Student: The target is Na+/H+ antiporter subunit E from Nitriliruptor, possibly just one domain of it: MPRLLTKPLRILYAVGYFLVELVLANLRLATDIAVPGRLPATKGIIRVTTAARTPAEVWVVANAISMTPGTLTLETDAEHHHLYVHTLYAQDRAAFTKQIHALESALLGAMR

The starting design is a 73-residue minibinder: SNYEVDVIHFKAKIKPQIQFILEIMAMILKAAGSSLYDDVVKAADENRKEVDALKKELVEASRAAGNPVDEIQ

In silico complex, binder last:
């Protein structure tokens, strides 16, 4: 497979792409904060039940949430299987929770 | 205020990105047997403390602004 022989180049490209997207996401968030009316009025800290069970699963899910624009994992409670997430977009808690569960499901599907 | 919450959220987001990068670097340096491993681990620990402090500040600012806060147990 010629693509296996180019694996180091694909990894470098993926790392570069990730870093660029990370910078752009931070710039977008900064402009949203600076421009009046861009962010919705409702922010909040929402408790989300997680299906993550191992420390590695919790680590991956928590970090992915924190890298999602406008969301940040504040705390994990492995004993009760909760994640506490701050969001700038808390108008629809049900939609937010559904979005987080979809992300979690994709990540855990890849890890398991 | 909501603006204060937004600013603290942004600050609190940058440090976890740095934390993730430092943790990846530490894994690579450990595998390579590099003497830089201890330095990177120390930097990651210091950054994590800053992250924890900013997260606490964010919770306090959220409560002061009257935002909904699900209680952390």
């Amino acid at each position: 497979m010629p693509r296996l022989l180019t694996k180091p180049l694909r990894i470098l490209y993926a790392v570069g792409y990730f870093l660029v997207e990370l910078v752009l996401a931070n710039l977008r968030l900064a402009t949203d904060i600076a421009v009046p009316g861009r962010l919705p009025a409702t922010k909040g800290i929402i408790r989300v039940t997680t299906a993550a069970r191992t420390p590695a699963e919790v680590w991956v899910v928590a970090n992915a949430i924190s890298m999602t624009p406008g969301t940040l994992t504040l705390e994990t409670d492995a004993e009760h299987h909760h994640l506490y997430v701050h969001t700038l977009y808390a108008q629809d808690r049900a939609a937010f929770t559904k979005q987080i569960h979809a992300l979690e499901s994709a990540l855990l599907g890849a890890m398991r | 205020s909501n603006y204060e919450v937004d600013v603290i959220h942004f600050k609190a987001k940058i440090k976890p990105q740095i934390q993730f990068i430092l943790e990846i670097m530490a894994m690579i340096l450990k595998a390579a047997g590099s003497s830089l491993y201890d330095d990177v681990v120390k930097a990651a620990d210091e950054n994590r403390k800053e992250v924890d402090a900013l997260k606490k500040e964010l919770v306090e600012a959220s409560r002061a602004a009257g935002n909904p806060v699900d209680e952390i147990q």

Where do they meet?

Tutor: Binder helix 1 lies along the target's helices, near L22, N26, I33 and W59. Helix 2 meets the target's strands around L74 and H86, and the binder's terminal loop runs beside target residues I45 to R47. None of these binders has been made or tested; structures and outcomes alike are computed. Each variant is compared with the parent sequence, meaning the best design so far.

Student: E23 in binder helix 1 hydrogen-bonds to target W59. Is E23T predicted to improve on the parent sequence?

Tutor: No, they are roughly equal. Threonine makes no lasting target contact, which suggests that this hydrogen bond contributes little.

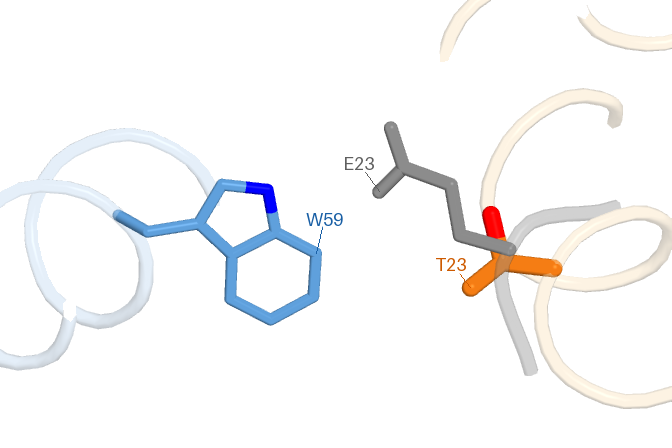
E23T beside target W59, with the old side chain gray, the new one orange and the target's residues blue. Throughout, dashed lines are the polar contacts of just the one model drawn; the description keeps to bonds found in a majority of the models.

Student: In the binder's loop, D70 lies against target I45, I46 and R47 and forms a salt bridge with R93, while I72 touches target E75 and Y84. Do D70Y and I72L make the modelled binder stick better?

Tutor: No, predicted binding stays about where it was. The salt bridge goes, but both new residues form backbone hydrogen bonds with target R47, and the leucine shifts to target I46 and T97. The added backbone pairing may offset the losses.

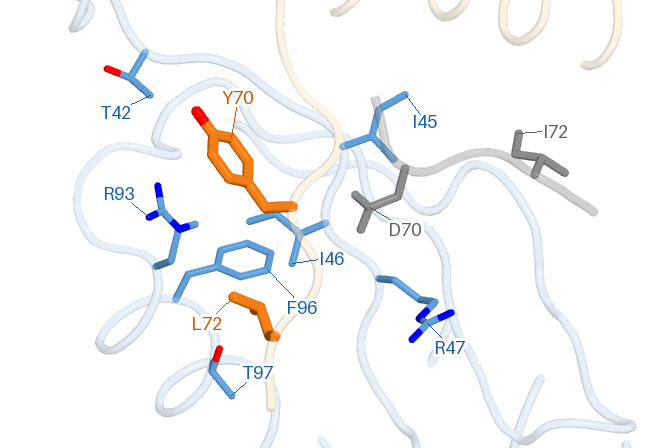
D70Y and I72L near target I45, I46, R47, R93 and T97, with the old binder laid onto the new pose.

Student: Binder E23 bonds to target W59, and L58 in helix 2 rests against target H86. Say whether E23L with L58E raises predicted binding.

Tutor: It doesn't; it lowers it, and the binder cannot be placed reliably. Since position 23 tolerates threonine, I suspect the cost of putting a charge where leucine packs, though the swaps are not separated.

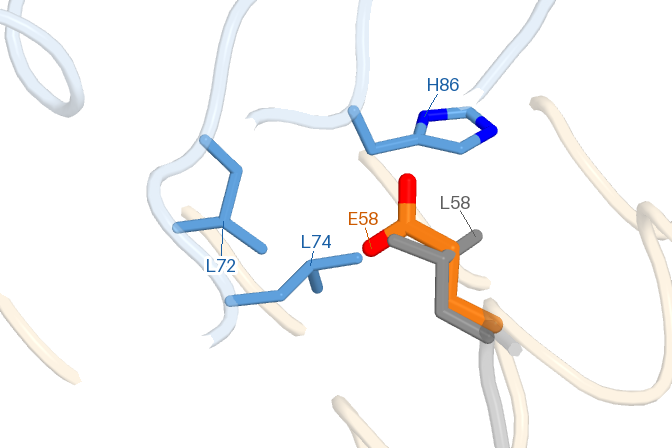
L58E with target L72, L74 and H86.

Student: D6 in binder helix 1 touches target I33 and L39 and pairs with the charge of K43. With D6E, plus L58F at the target H86 contact, is predicted binding tightened or loosened?

Tutor: Greatly loosened, by the look of it, with no dependable structure to inspect. Each swap keeps the general chemistry but adds size, so crowding at either site is plausible.

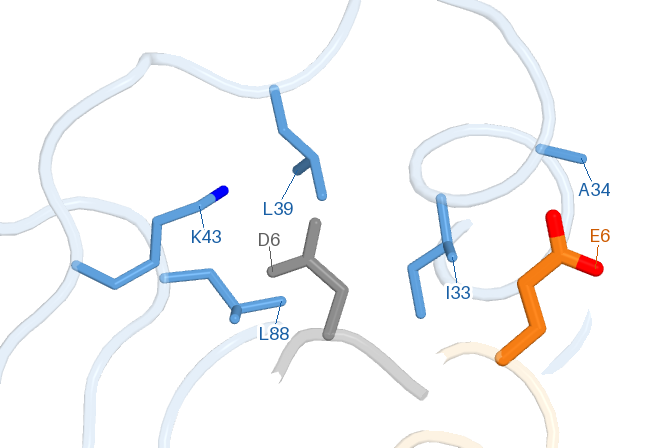
D6E near target I33, L39 and K43, with the variant laid onto the earlier design's pose.

Student: Q17 in binder helix 1 touches target L22 and hydrogen-bonds to N26. Is Q17I a predicted improvement?

Tutor: No, it is about level. Isoleucine only grazes target M67, and binder F10 and I14 each lose a contact. The glutamine's bond may barely repay the cost of taking its amide out of water.

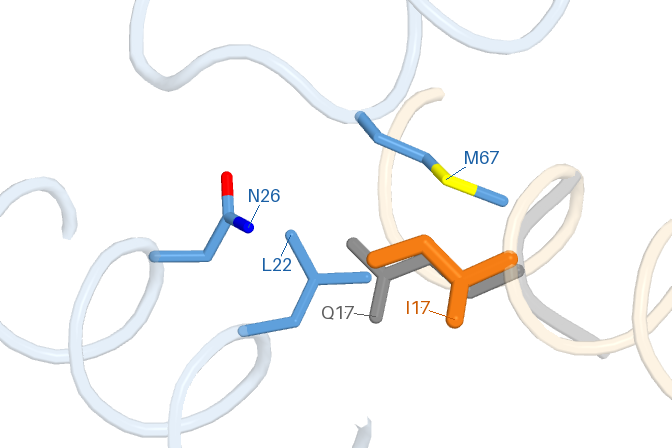
Q17I with target L22, N26 and M67.

Student: Binder H9, in helix 1, nestles among target G70, T71, H86 and L88, hydrogen-bonding to H86. Binder D6 pairs with target K43, and L58 also meets H86. Should D6W, H9Y and L58S make it stick better?

Tutor: No, predicted binding is far worse, and no convincing arrangement emerges. A lost salt bridge, bulkier rings or reduced hydrophobic packing could each be responsible.

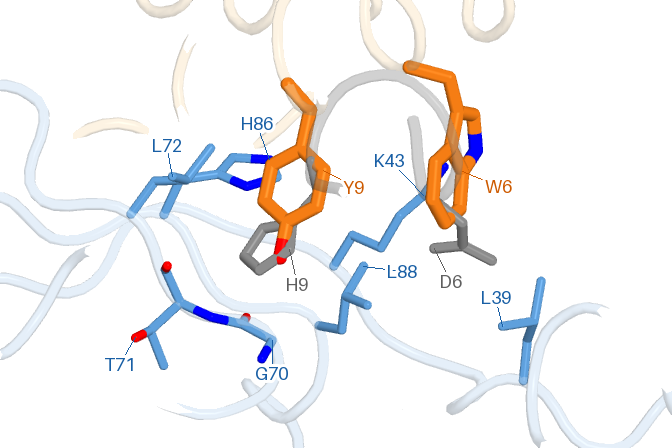
H9Y and D6W near target L39, K43, T71, H86 and L88.

Student: Say whether L58G alone, at the binder's contact with target H86, raises predicted binding.

Tutor: It doesn't; it lowers it sharply, leaving the binder's placement uncertain. This isolates position 58. Glycine removes the packing side chain and favors helices poorly, so both the interface and helix 2 may suffer.

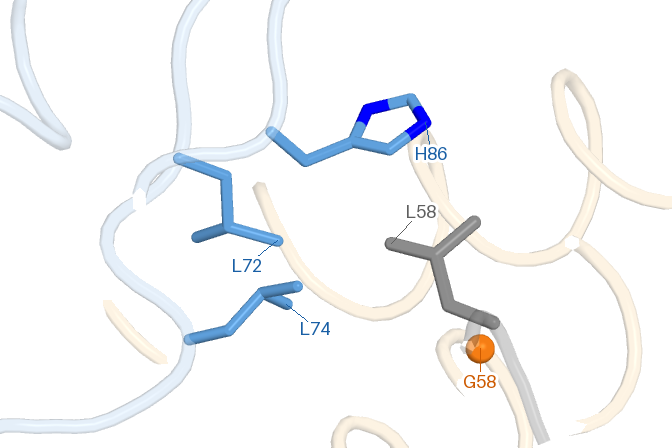
L58G with target L72, L74 and H86.

Student: S62 in binder helix 2 just brushes target I45 and H86, and binder I72 touches target E75 and Y84. With S62T and I72L, is predicted binding tightened or loosened?

Tutor: Tightened considerably, and this becomes the parent sequence. T62 fits against target G44, I45 and H86 and hydrogen-bonds to H86, while the leucine keeps isoleucine's partners. Binder V5, N67 and P68 gain contacts around target T42 and K43, although E71 loses its bond to target Y84. Threonine's extra methyl may fill a gap and orient its hydroxyl, but neither swap appears alone.

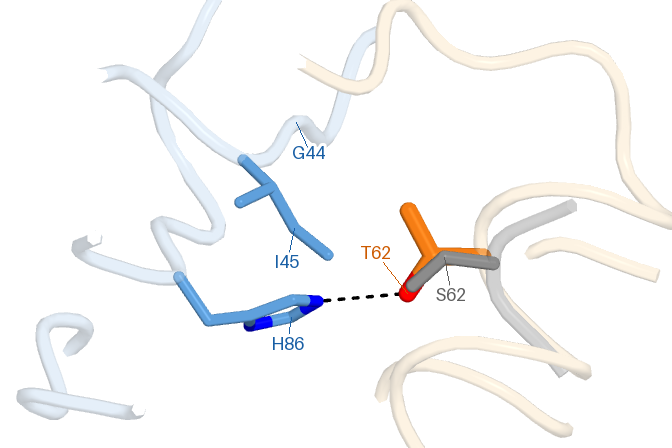
S62T with target G44, I45 and H86.

Student: Binder H9 bonds to target H86, F10 lies against target N26, L29, A30 and I33, and binder L72 meets target E75 and Y84. Are H9G, F10Y and L72A together predicted to be an improvement?

Tutor: No, a large step backward. G9 loses all of histidine's steady contacts, Y10 loses target N26, and A72 keeps only target Y84. Emptying the histidine's niche seems a likely cost, though all three swaps could contribute.

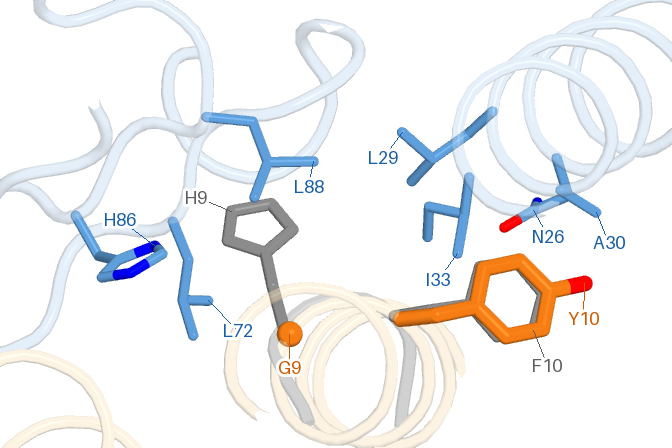
F10Y and H9G near target N26, L29, I33, H86 and L88.

Student: N2, at the start of binder helix 1, touches target K43 and bonds to the backbone of A41. The binder's own L29 and V51 have no regular target partners. Do N2Q, L29A and V51A make it stick better?

Tutor: Yes, predicted binding improves, and all three enter the parent sequence. Q2 keeps only the target K43 contact, and neither alanine engages the target. The contacts don't explain the gain.

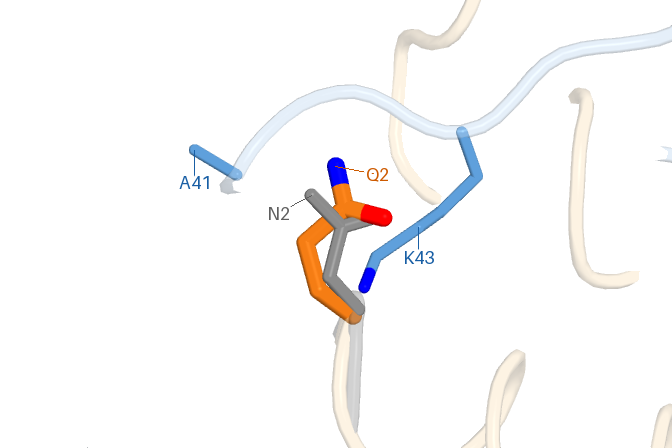
N2Q with target A41 and K43.

Student: Binder Q2 now touches target K43. Say whether Q2L raises predicted binding.

Tutor: It doesn't; it lowers it. Leucine touches both target A41 and K43, while binder P16 gains target S66 and P68 loses target T42. Perhaps a polar side chain suits this helix end better; touching more residues need not help.

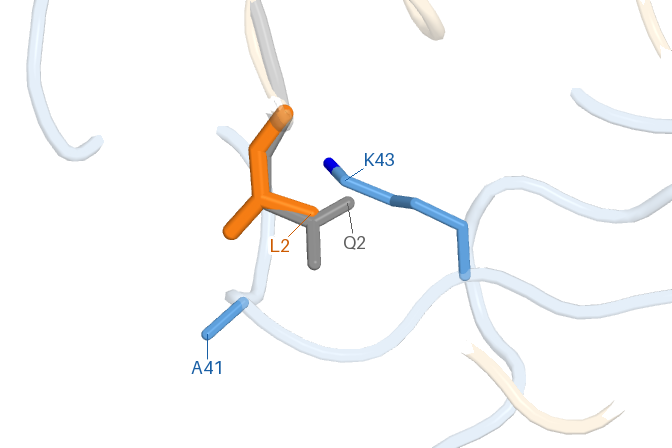
Q2L with target A41 and K43.

Student: N67 in the binder's loop touches target K43 and hydrogen-bonds to its backbone. With N67Q, is predicted binding tightened or loosened?

Tutor: Seemingly neither. Glutamine preserves the bond and also reaches target T42, so either amide appears to serve.

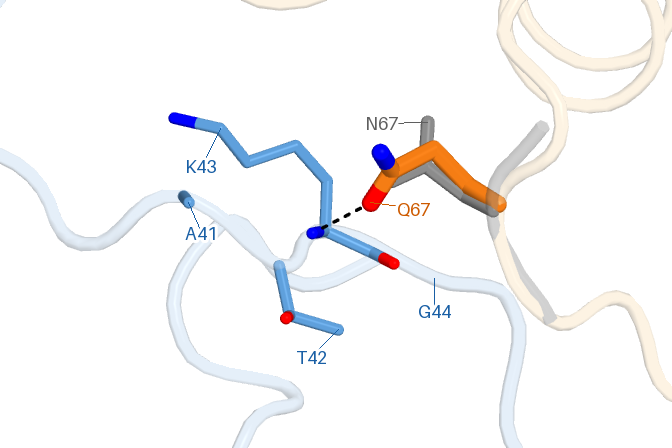
N67Q with target A41, T42, K43 and G44.

Student: I24 in binder helix 1 grazes target W59, and L58 leans on target H86. Is I24L with L58R expected to improve on the parent sequence?

Tutor: No, it is a major step backward, without a trustworthy model of the complex. A long, charged arginine probably fits poorly in leucine's place, although I24L may share the blame.

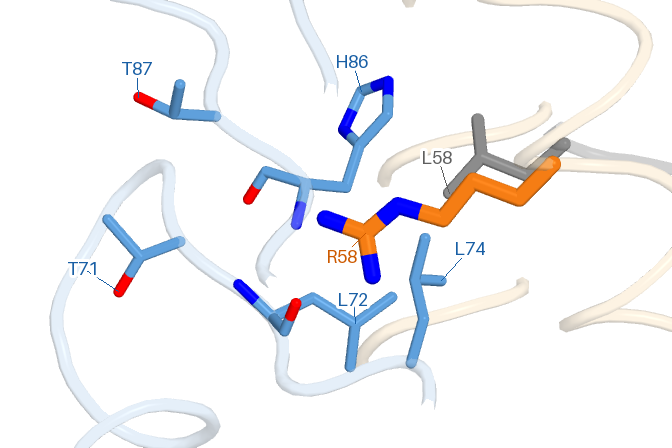
L58R near target L72, L74 and H86, with the variant laid onto the earlier design's pose.

Student: D52 in binder helix 2 has no stable target contact, while D70 holds the target's I45 to R47 stretch and R93. Do D52K and D70Y make the binder stick better?

Tutor: No, predicted binding is much worse. Y70 keeps the backbone bond to target I45 and contacts R47 and Y84, but the salt bridge disappears. Binder Q2, F20 and N67 also lose contacts. D70Y is tolerated alongside I72L in the starting design, so the cause could be the charge reversal at 52, the different parent sequence, or both.

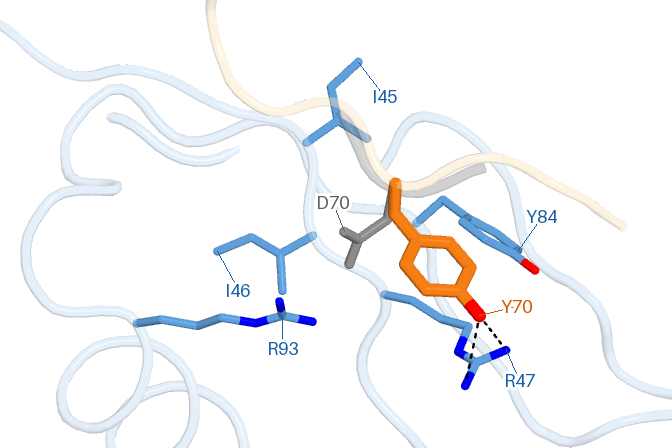
D70Y with target I45, I46, R47, Y84 and R93.

Student: K55 in binder helix 2 bonds to the backbone of target T73 and touches L74. Binder Q2 and L58 meet target K43 and H86, respectively. Say whether Q2I, K55Y and L58F raise predicted binding.

Tutor: They don't; it falls steeply, and no clear binding mode remains. Tyrosine removes lysine's amine, and the other swaps alter positions already seen to be sensitive, so several costs may add up.

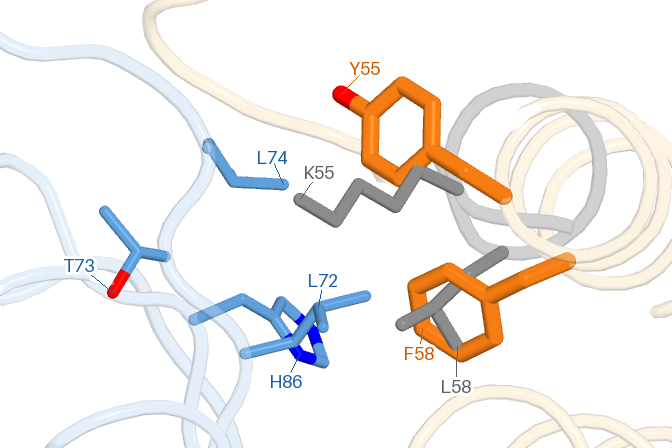
K55Y and L58F with target L72, T73, L74 and H86.

Student: Binder L58 and V59 touch target H86 and I45, respectively. P68, in the loop, touches target T42 and pairs with the backbone of I45. With L58S, V59W and P68M, is predicted binding tightened or loosened?

Tutor: Much loosened, it appears, and the new contacts cannot be read reliably. Losing L58 might suffice, but tryptophan could also crowd the strand, and removing proline could slacken the loop.

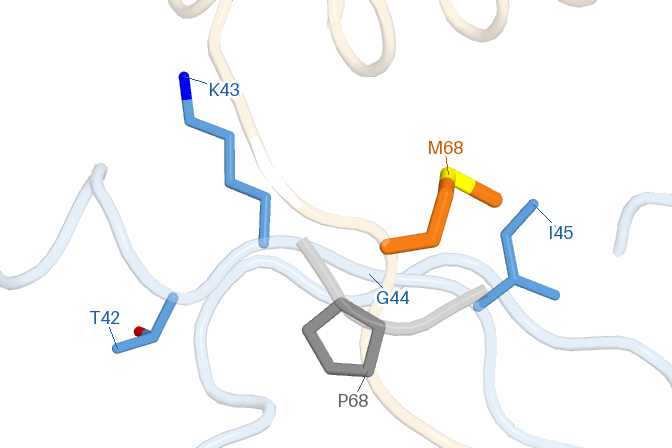
P68M with target T42, K43, G44 and I45.

Student: Take those same binder contacts, L58 with target H86 and P68 with target T42 and I45. Is L58W with P68L a predicted improvement?

Tutor: No, a long step backward, with the docking unresolved. Tryptophan is hydrophobic but may be too bulky here; its effect cannot be separated from the loss of proline.

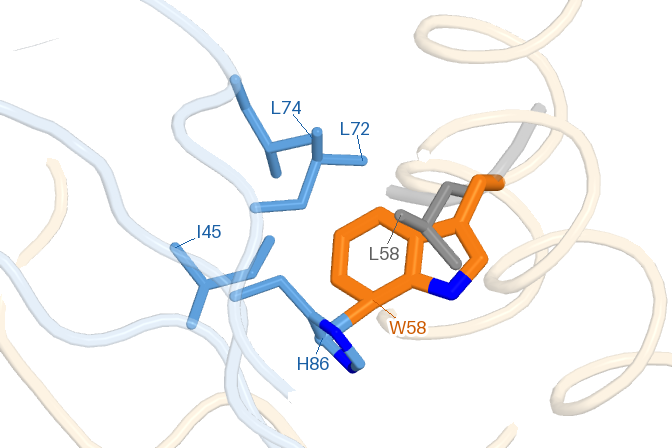
L58W with target I45, L72, L74 and H86.

Student: P16, within binder helix 1, touches the target's L72. Does P16N make the binder stick better?

Tutor: Yes, it improves predicted binding and joins the parent sequence. Asparagine keeps that contact and adds a hydrogen bond to target S66. Binder I14 picks up target N26, while Q2, N67 and P68 lose contacts around target T42 and K43. The new bond may help, as may restoring the backbone NH that proline denies a helix.

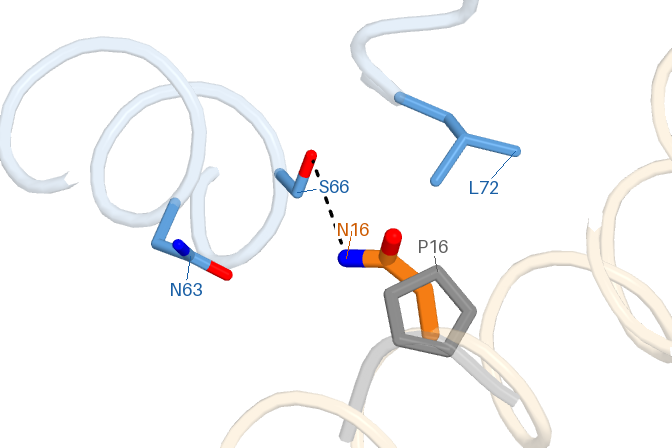
P16N with target N63, S66 and L72.

Student: Binder F10 touches target N26, L29, A30 and I33; F20 touches target F18, W59, N63 and M67; and I24 touches target W59. Say whether F10Y, F20Y and I24W raise predicted binding.

Tutor: They don't; they lower it. Y10 and W24 keep the same partners, but Y20 loses target F18. Hydroxyls may be unwelcome on these largely nonpolar patches, or tryptophan may be too large; no swap can be singled out.

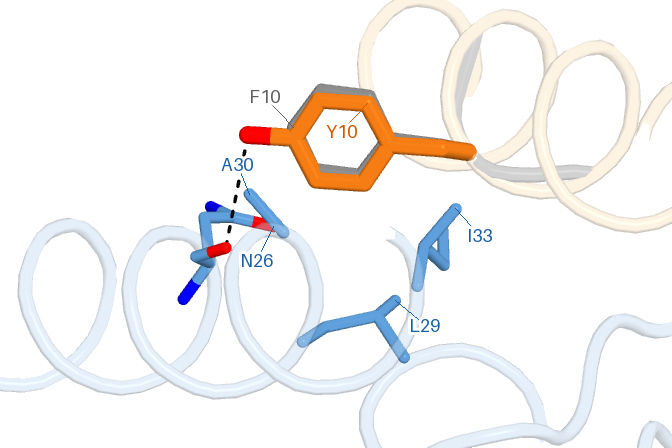
F10Y with target N26, L29, A30 and I33.

Student: Which design comes out best overall?

Tutor: The one carrying N2Q, P16N, L29A, V51A, S62T and I72L, which is predicted to bind far better than the start and has a confidently modelled interface. Its sequence is: SQYEVDVIHFKAKIKNQIQFILEIMAMIAKAAGSSLYDDVVKAADENRKEADALKKELVEATRAAGNPVDELQ

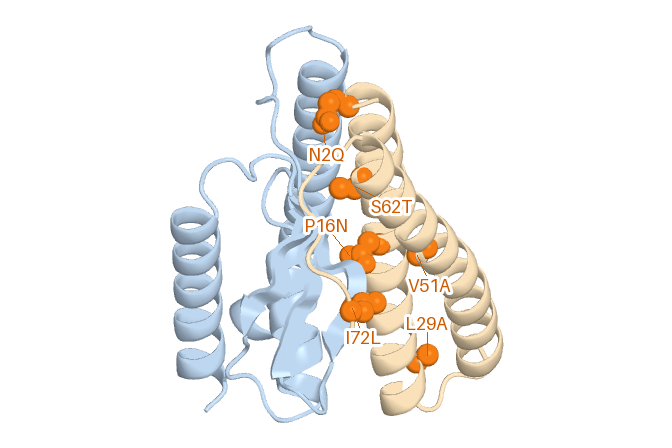
The whole final complex, with the target pale blue, the binder pale orange and the side chains that differ from the start as orange spheres.

Student: What does this target want from a binder?

Tutor: The predictions favor a close fit around target H86, supplied by binder H9, L58 and T62: a hydrogen-bonding ring, a medium aliphatic side chain and a small branched one with a hydroxyl. The case for L58 is strongest, since every variant replacing it fares worse, although only glycine isolates the position. The gain with T62 comes together with I72L.

Along helix 1, they favor asparagine over proline at 16, beside target S66. The best design also keeps phenylalanines at 10 and 20 against the target's helices, D6 paired with target K43, and K13 and K55 bonded to the target's backbone. Its loop pairs backbone to backbone with target I45 through P68 and D70. Support for these retained residues comes from contacts or combined swaps.

Binder positions 17, 23 and 67 each tolerate a single swap without gain. The predictions argue against leucine at 2, and against glycine, serine, charged or aromatic residues at 58. More tentatively, they discourage replacing H9 or adding hydroxyls to the two phenylalanines.